# Nanobody mutants against an integrase DNA-binding domain-containing protein

Target, an integrase DNA-binding domain-containing protein from Enterobacterales: MPLNARQIETAKPQDKEYKLTDGAGLYLLIKPNRAKYWRLKYRVAGKEKKLSIGVYPDISLAEARLKREEARKIVATGGDPSER

Starting nanobody, numbered sequentially: EVQLLESGGGLVQPGGSLRLSCAASGFNFSIHSMSWVRQAPGKGPEWVSGIGWDGKKKYYADSVQGRFTISRDNSKNTLYLQMNSLRAEDTAVYYCARPQLVIRSDEEYEFSGYSRGQGTLVTVSS

Structure prediction before any mutation:
Amino acid sequence: MPLNARQIETAKPQDKEYKLTDGAGLYLLIKPNRAKYWRLKYRVAGKEKKLSIGVYPDISLAEARLKREEARKIVATGGDPSER
Amino acid sequence: EVQLLESGGGLVQPGGSLRLSCAASGFNFSIHSMSWVRQAPGKGPEWVSGIGWDGKKKYYADSVQGRFTISRDNSKNTLYLQMNSLRAEDTAVYYCARPQLVIRSDEEYEFSGYSRGQGTLVTVSS
């Protein structure tokens, strides 16, 4: 089920880190120290890959969703984002 | 190399409109999501809007939702931002931006910022 802003705003830290999922591999990782990080999990040739998107709220839900689109498209087309 | 050239900025009164353009070259524009990022005097950069590679999914910061419209024309390698109902708070240099993605390790990637052009100044003042 997709996230909304209310879920993110009301999420409280716990003793261990936990995830809130938005779908298609995007999730918000909530650390015990209250830090909230956007992450993307995806698979390429059977291997699971990870992408660090950025820190909430510096990176909003809308921007995180756009970065998911970018990462998934570049990887799917064989692009190398580190190329100049 | 990635080249991005913004245009269309200027001086406009509150409530007015401007349309920004960005000419892209040096990369395959049609497979990349694109963003507009702005920087007001004395402030850090603010992500304004983004659009998926095929132009179907569009995203906006809360501060501009309902007033700005992002679009792209992949046949012309051009990104656009239509800005309506402009406010003094919209005064900034506006940058056309492509997200940079770097490989940290075999299984980890990271967004490391944006490739940007020189920007185009938008001033909203009475």

All structures and binding effects below are model predictions, not experimental findings.

## CDR2 and the CDR3 aromatics

The first mutant combined Y59->R in CDR2 with V102->A in CDR3. Y59 had rested on target helix residues A62, R65 and L66, whereas V102 had no steady partner. Predicted association was strongly disfavored relative to the starting design, which remained the template. No reliable pose emerged; arginine may have been repelled by target R65.

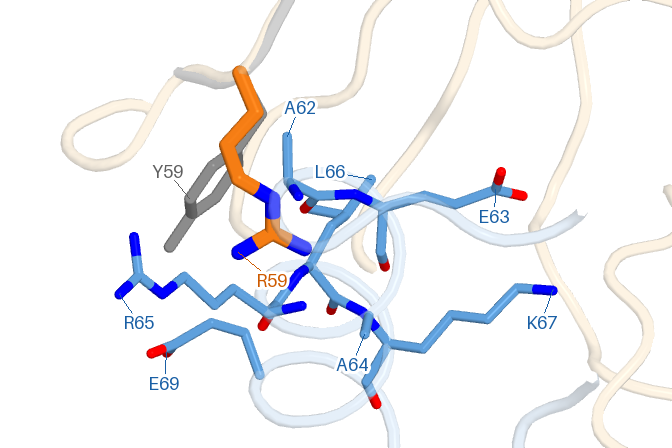
Y59->R overlaid on the template pose near target A62, R65 and L66, with the old side chain gray, the new orange and target residues blue. Only one of the repeated predictions is pictured each time, with dashes for its possible hydrogen bonds; the discussion ignores those that don't recur across predictions.

W53->R and F111->W altered a CDR2 contact with target K73 and a CDR3 ring lying against target L51, I53 and K67. The predicted binding outlook was strongly negative. The pose was uncertain, and either charge repulsion at 53 or crowding at 111 could have been responsible.

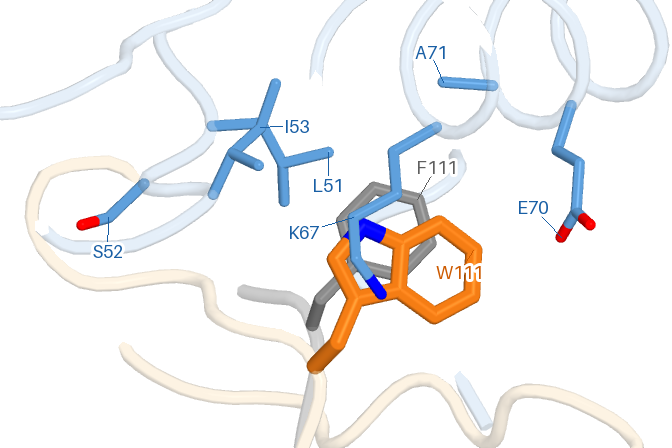
F111->W beside target L51, I53 and K67.

Y109->R and F111->S replaced two CDR3 rings that touched target L51, at positions whose backbones paired with the target's K50–S52 strand. In the model, the binder appeared worse at binding. It could not be placed confidently, perhaps because polar side chains covered the nonpolar patch poorly.

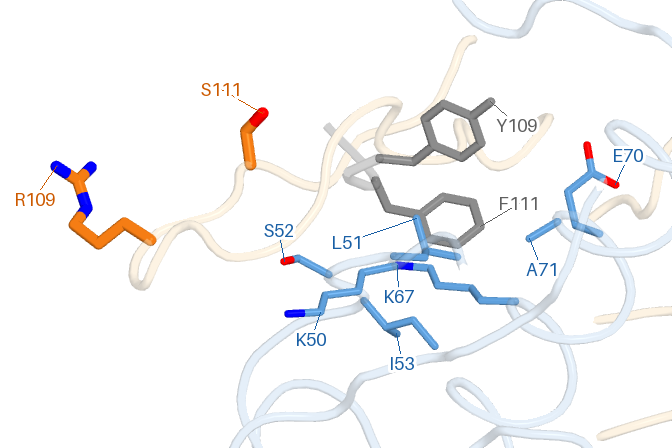
Y109->R and F111->S overlaid on the template pose along target K50–I53.

Y59->L accompanied F111->W, changing the rings on target L66 and I53, respectively. Computed association was strongly disfavored relative to the template. No dependable contacts emerged. Both replacements were hydrophobic, suggesting that shape also mattered at one or both sites.

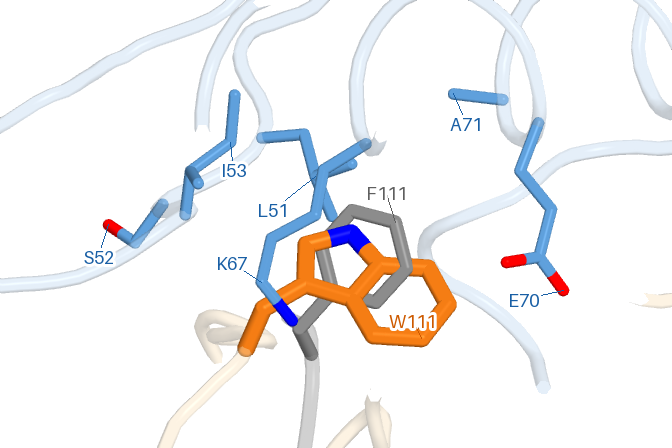
F111->W near target L51, I53, K67 and E70.

G50->D and G52->S added side chains to CDR2 glycines that grazed target L66. The modelled binding outlook was negative. The pose was unresolved; there may have been little room for polar groups beside that leucine.

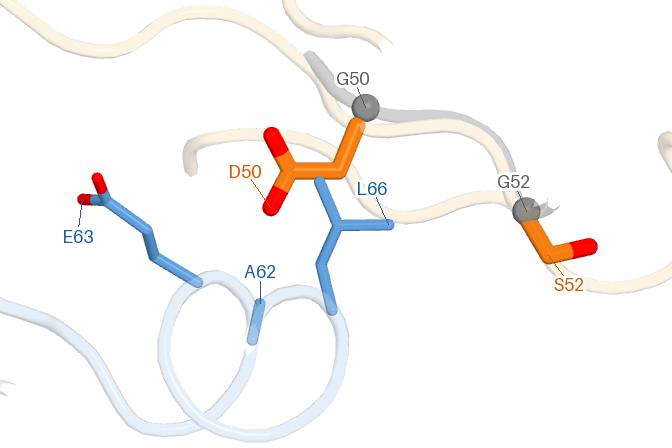
G50->D and G52->S overlaid on the template pose near target A62, E63 and L66.

## CDR1 and the CDR3 strand pairing

I31->D changed a CDR1 residue resting on target K73, while E107->D shortened a CDR3 residue whose backbone bonded to that of target K50. In the model, the pair left the binder better at binding, and this mutant became the template. D31 only brushed target K73, and D107 kept the backbone bond. Binder Y59 reached target E69, and binder P99 and Y114 engaged target K67, although F111 lost target L51. An acid may have suited the surroundings of target K73 better than isoleucine, but neither mutation was tested alone.

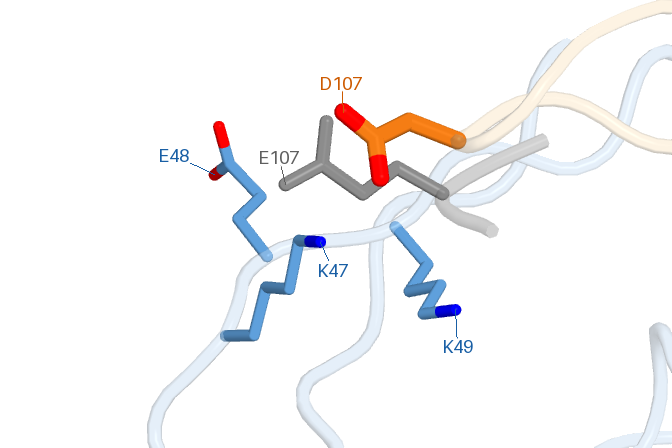
E107->D beside target K47, E48 and K49.

E110->P and F111->S changed CDR3 neighbors, the former touching target S52 and the latter target I53 and K67. Predicted association fell far below the template's. No convincing pose was found. Proline may have distorted the paired strand, while serine removed nonpolar bulk.

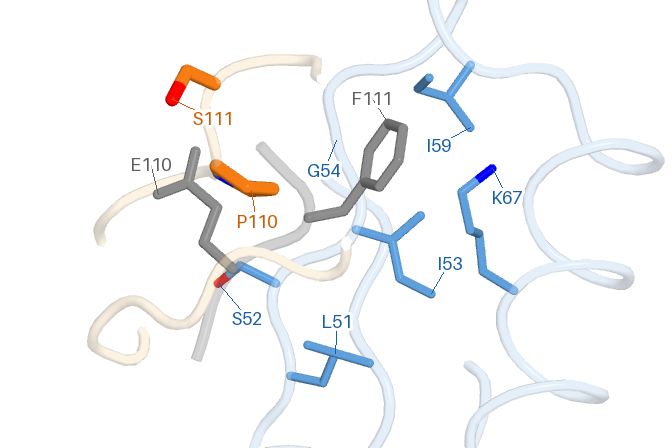
E110->P and F111->S overlaid on the template pose near target S52, I53 and K67.

Y109->F and F111->L were conservative changes to the side chains on target L51 and on target I53 and K67, respectively. The computed binding outlook was strongly negative. Contacts could not be assigned, but the result fitted a preference for phenylalanine at 111.

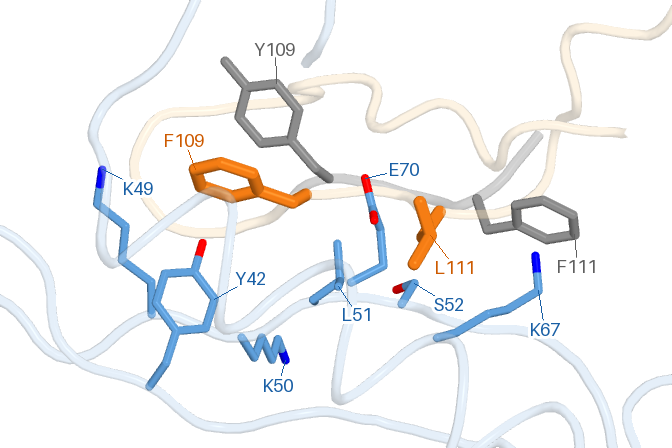
Y109->F and F111->L near target Y42, L51 and K67.

S33->F in CDR1 was paired with Y109->W. S33 had touched target L66 and hydrogen-bonded to target E70, and Y109 had lain on target L51. The modelled binder appeared worse at binding. F33 spread over target L66, E69, E70 and K73, while W109 kept the strand pairing and met target Y42, K49, D80 and S82. However, binder positions 32 and 33 lost their hydrogen bonds to target E70, which may have outweighed the added packing.

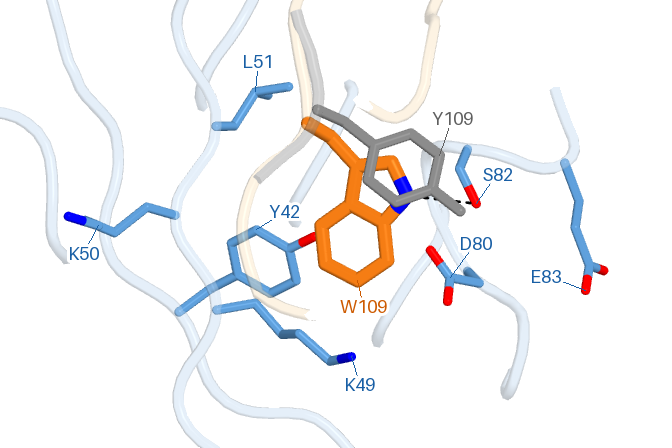
Y109->W among target Y42, K49, D80 and S82.

## The helix around target E70 and the patch near P81

W53->Q replaced the CDR2 ring on target K73, and L101->I reshaped a CDR3 contact with target L51. Predicted association was favored over the template, and both mutations were carried forward. Q53 lay against target E70 and K73 and hydrogen-bonded to the E70 backbone, while I101 touched target P81 as well as L51. Either gain might have offset the loss of a hydrogen bond between binder E108 and target S52.

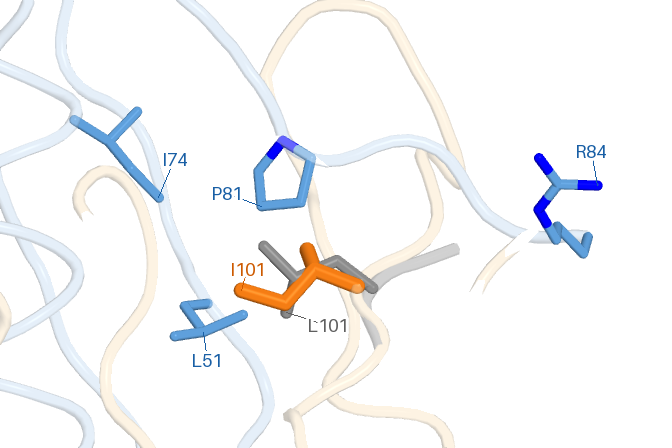
L101->I near target L51, I74 and P81.

Q53->N shortened the amide bonded to target E70, and Y114->R replaced a CDR3 residue hydrogen-bonded to target E63 and K67. The predicted binding outlook was strongly negative. No pose was trustworthy. Asparagine may have fallen short of the target backbone, and arginine may have been repelled by target K67.

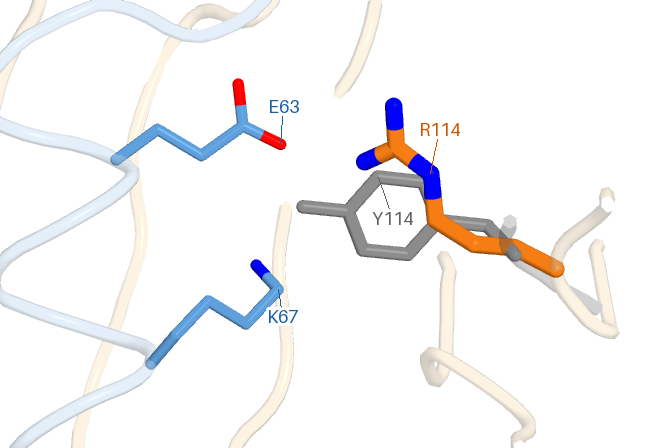
Y114->R overlaid on the template pose beside target E63 and K67.

G50->V and I101->W enlarged the residue skimming target L66 and the one against target L51 and P81. In the model, the binder became far worse at binding. Its placement was uncertain, plausibly because one or both sites were overfilled.

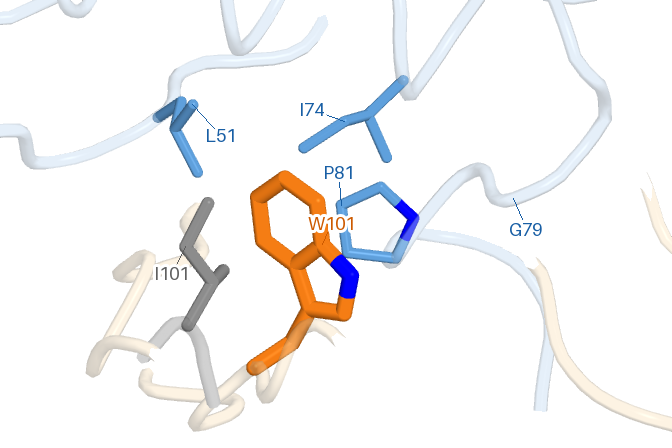
I101->W near target L51, I74 and P81.

S33->G removed the hydroxyl bonded to target E70, and Y59->N removed the ring on target A62, R65 and L66. Computed association was strongly disfavored relative to the template. The binder adopted a different pose, with G33 grazing target D58 and N59 hydrogen-bonding to the backbone of target R34. This suggested that its hold on the helix had been lost.

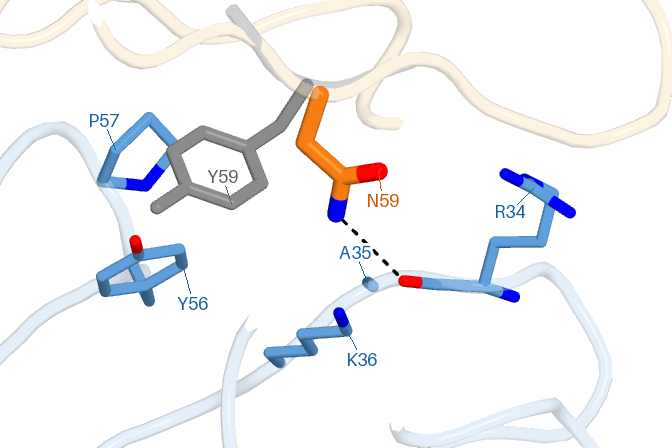
Y59->N near target R34, K36 and Y56, with the template overlaid on the mutant's pose.

## The strand edge and the helix face at target L66

Y109->P came with S112->M in CDR3. Y109 had touched target Y42, K49 and L51 and made backbone bonds to target K50 and S52; S112 had no consistent contact. The modelled binding outlook was strongly negative. The pose was undefined, and proline, which lacks a backbone NH, probably interrupted the strand pairing.

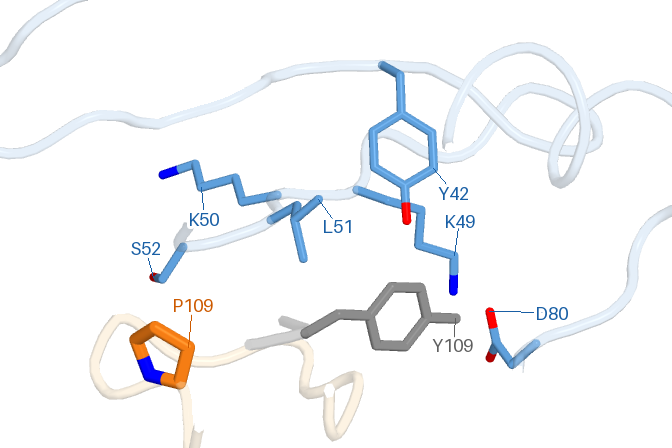
Y109->P overlaid on the template pose near target Y42, K50 and S52.

G50->P and Y59->N changed two CDR2 residues bordering target L66. In the model, they left the binder much worse at binding. No credible complex emerged. Proline may have strained the binder's backbone, compounding the loss of the ring.

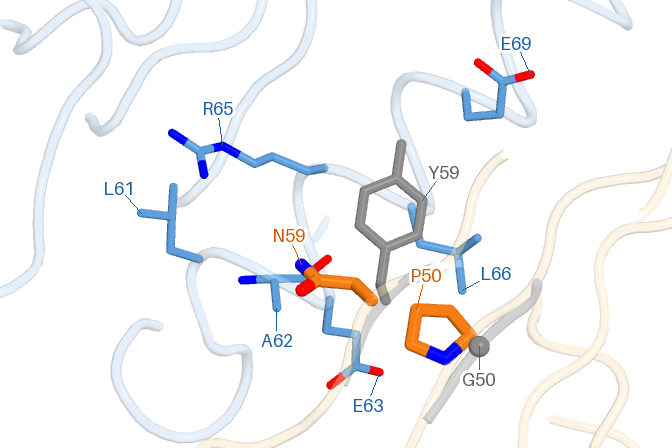
G50->P and Y59->N overlaid on the template pose near target A62, R65 and L66.

S33->A and I101->A trimmed the hydroxyl partnering target E70 and the branched side chain on target L51 and P81. Predicted association was strongly disfavored relative to the template. The geometry was unclear, but a lost hydrogen bond, reduced nonpolar contact or both could explain the result.

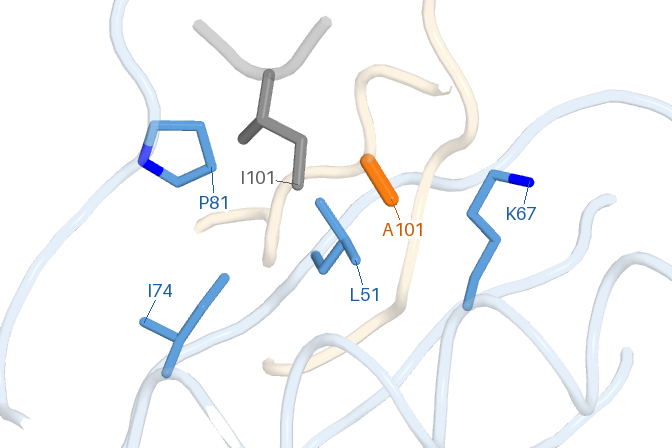
I101->A overlaid on the template pose near target L51, I74 and P81.

Y59->F removed the hydroxyl from the ring on target A62, R65 and L66, while Y109->A removed the ring on target Y42, K49 and L51. The predicted binding outlook was positive, and both mutations were kept. F59 lay on target R65, L66 and E69. A109 retained its backbone bonds and touched target S82, as did binder I103, and framework W47 gained target L66. The ring at 109 thus seemed dispensable here, although the gain could not be assigned to either mutation alone.

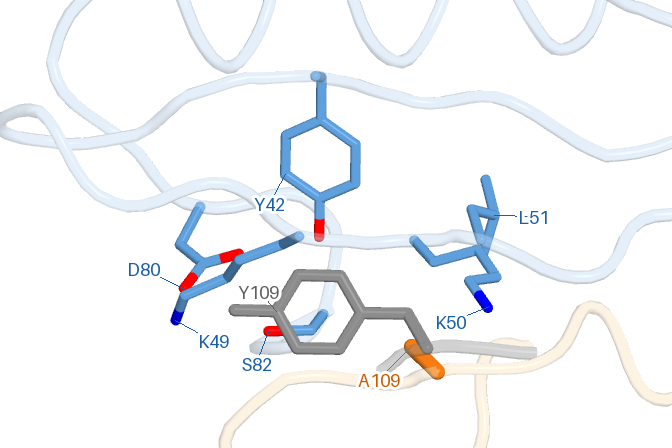
Y109->A near target K50, L51 and S82.

## The whole interface

The best design carried I31->D, W53->Q, Y59->F, L101->I, E107->D and Y109->A, and was predicted to bind far better than the start.

Its sequence: EVQLLESGGGLVQPGGSLRLSCAASGFNFSDHSMSWVRQAPGKGPEWVSGIGQDGKKKFYADSVQGRFTISRDNSKNTLYLQMNSLRAEDTAVYYCARPQIVIRSDDEAEFSGYSRGQGTLVTVSS

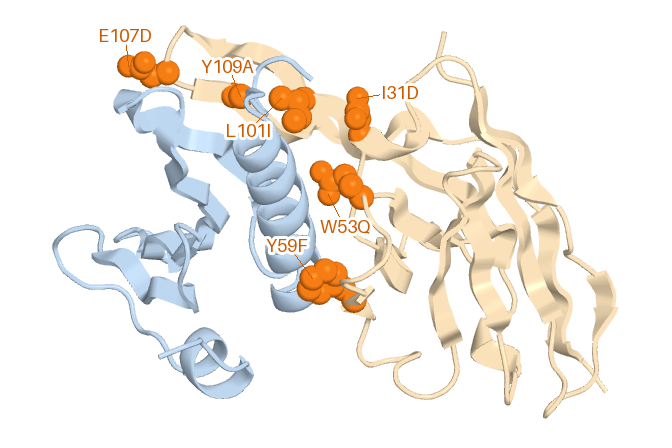
The final complex, with the target pale blue, the binder pale orange and side chains differing from the start as orange spheres.

The predictions favored a CDR3 whose backbone at 107, 109 and 111 paired with target K50 and S52. Alanine sufficed at 109, whereas every mutant that replaced F111, the ring on target L51, I53 and K67, fared worse. A medium-sized aliphatic residue at 101 suited the surface near target P81.

Along the target helix, the model favored phenylalanine or tyrosine at binder position 59, glycines at 50 and 52, and hydrogen-bonding side chains: S33 and Q53 for target E70, and Y114 for target E63 and K67. Binder acids D31, D54, D106 and E108 formed salt bridges with target R84, K73, K47 and K50, respectively.

Because mutations came in pairs, these preferences remained inferences. On that basis, the predictions favored avoiding proline in the paired strand, arginine near target lysines and arginines, added bulk at binder positions 33, 50 and 101, and removal of the S33 hydroxyl or the rings at 59 and 111.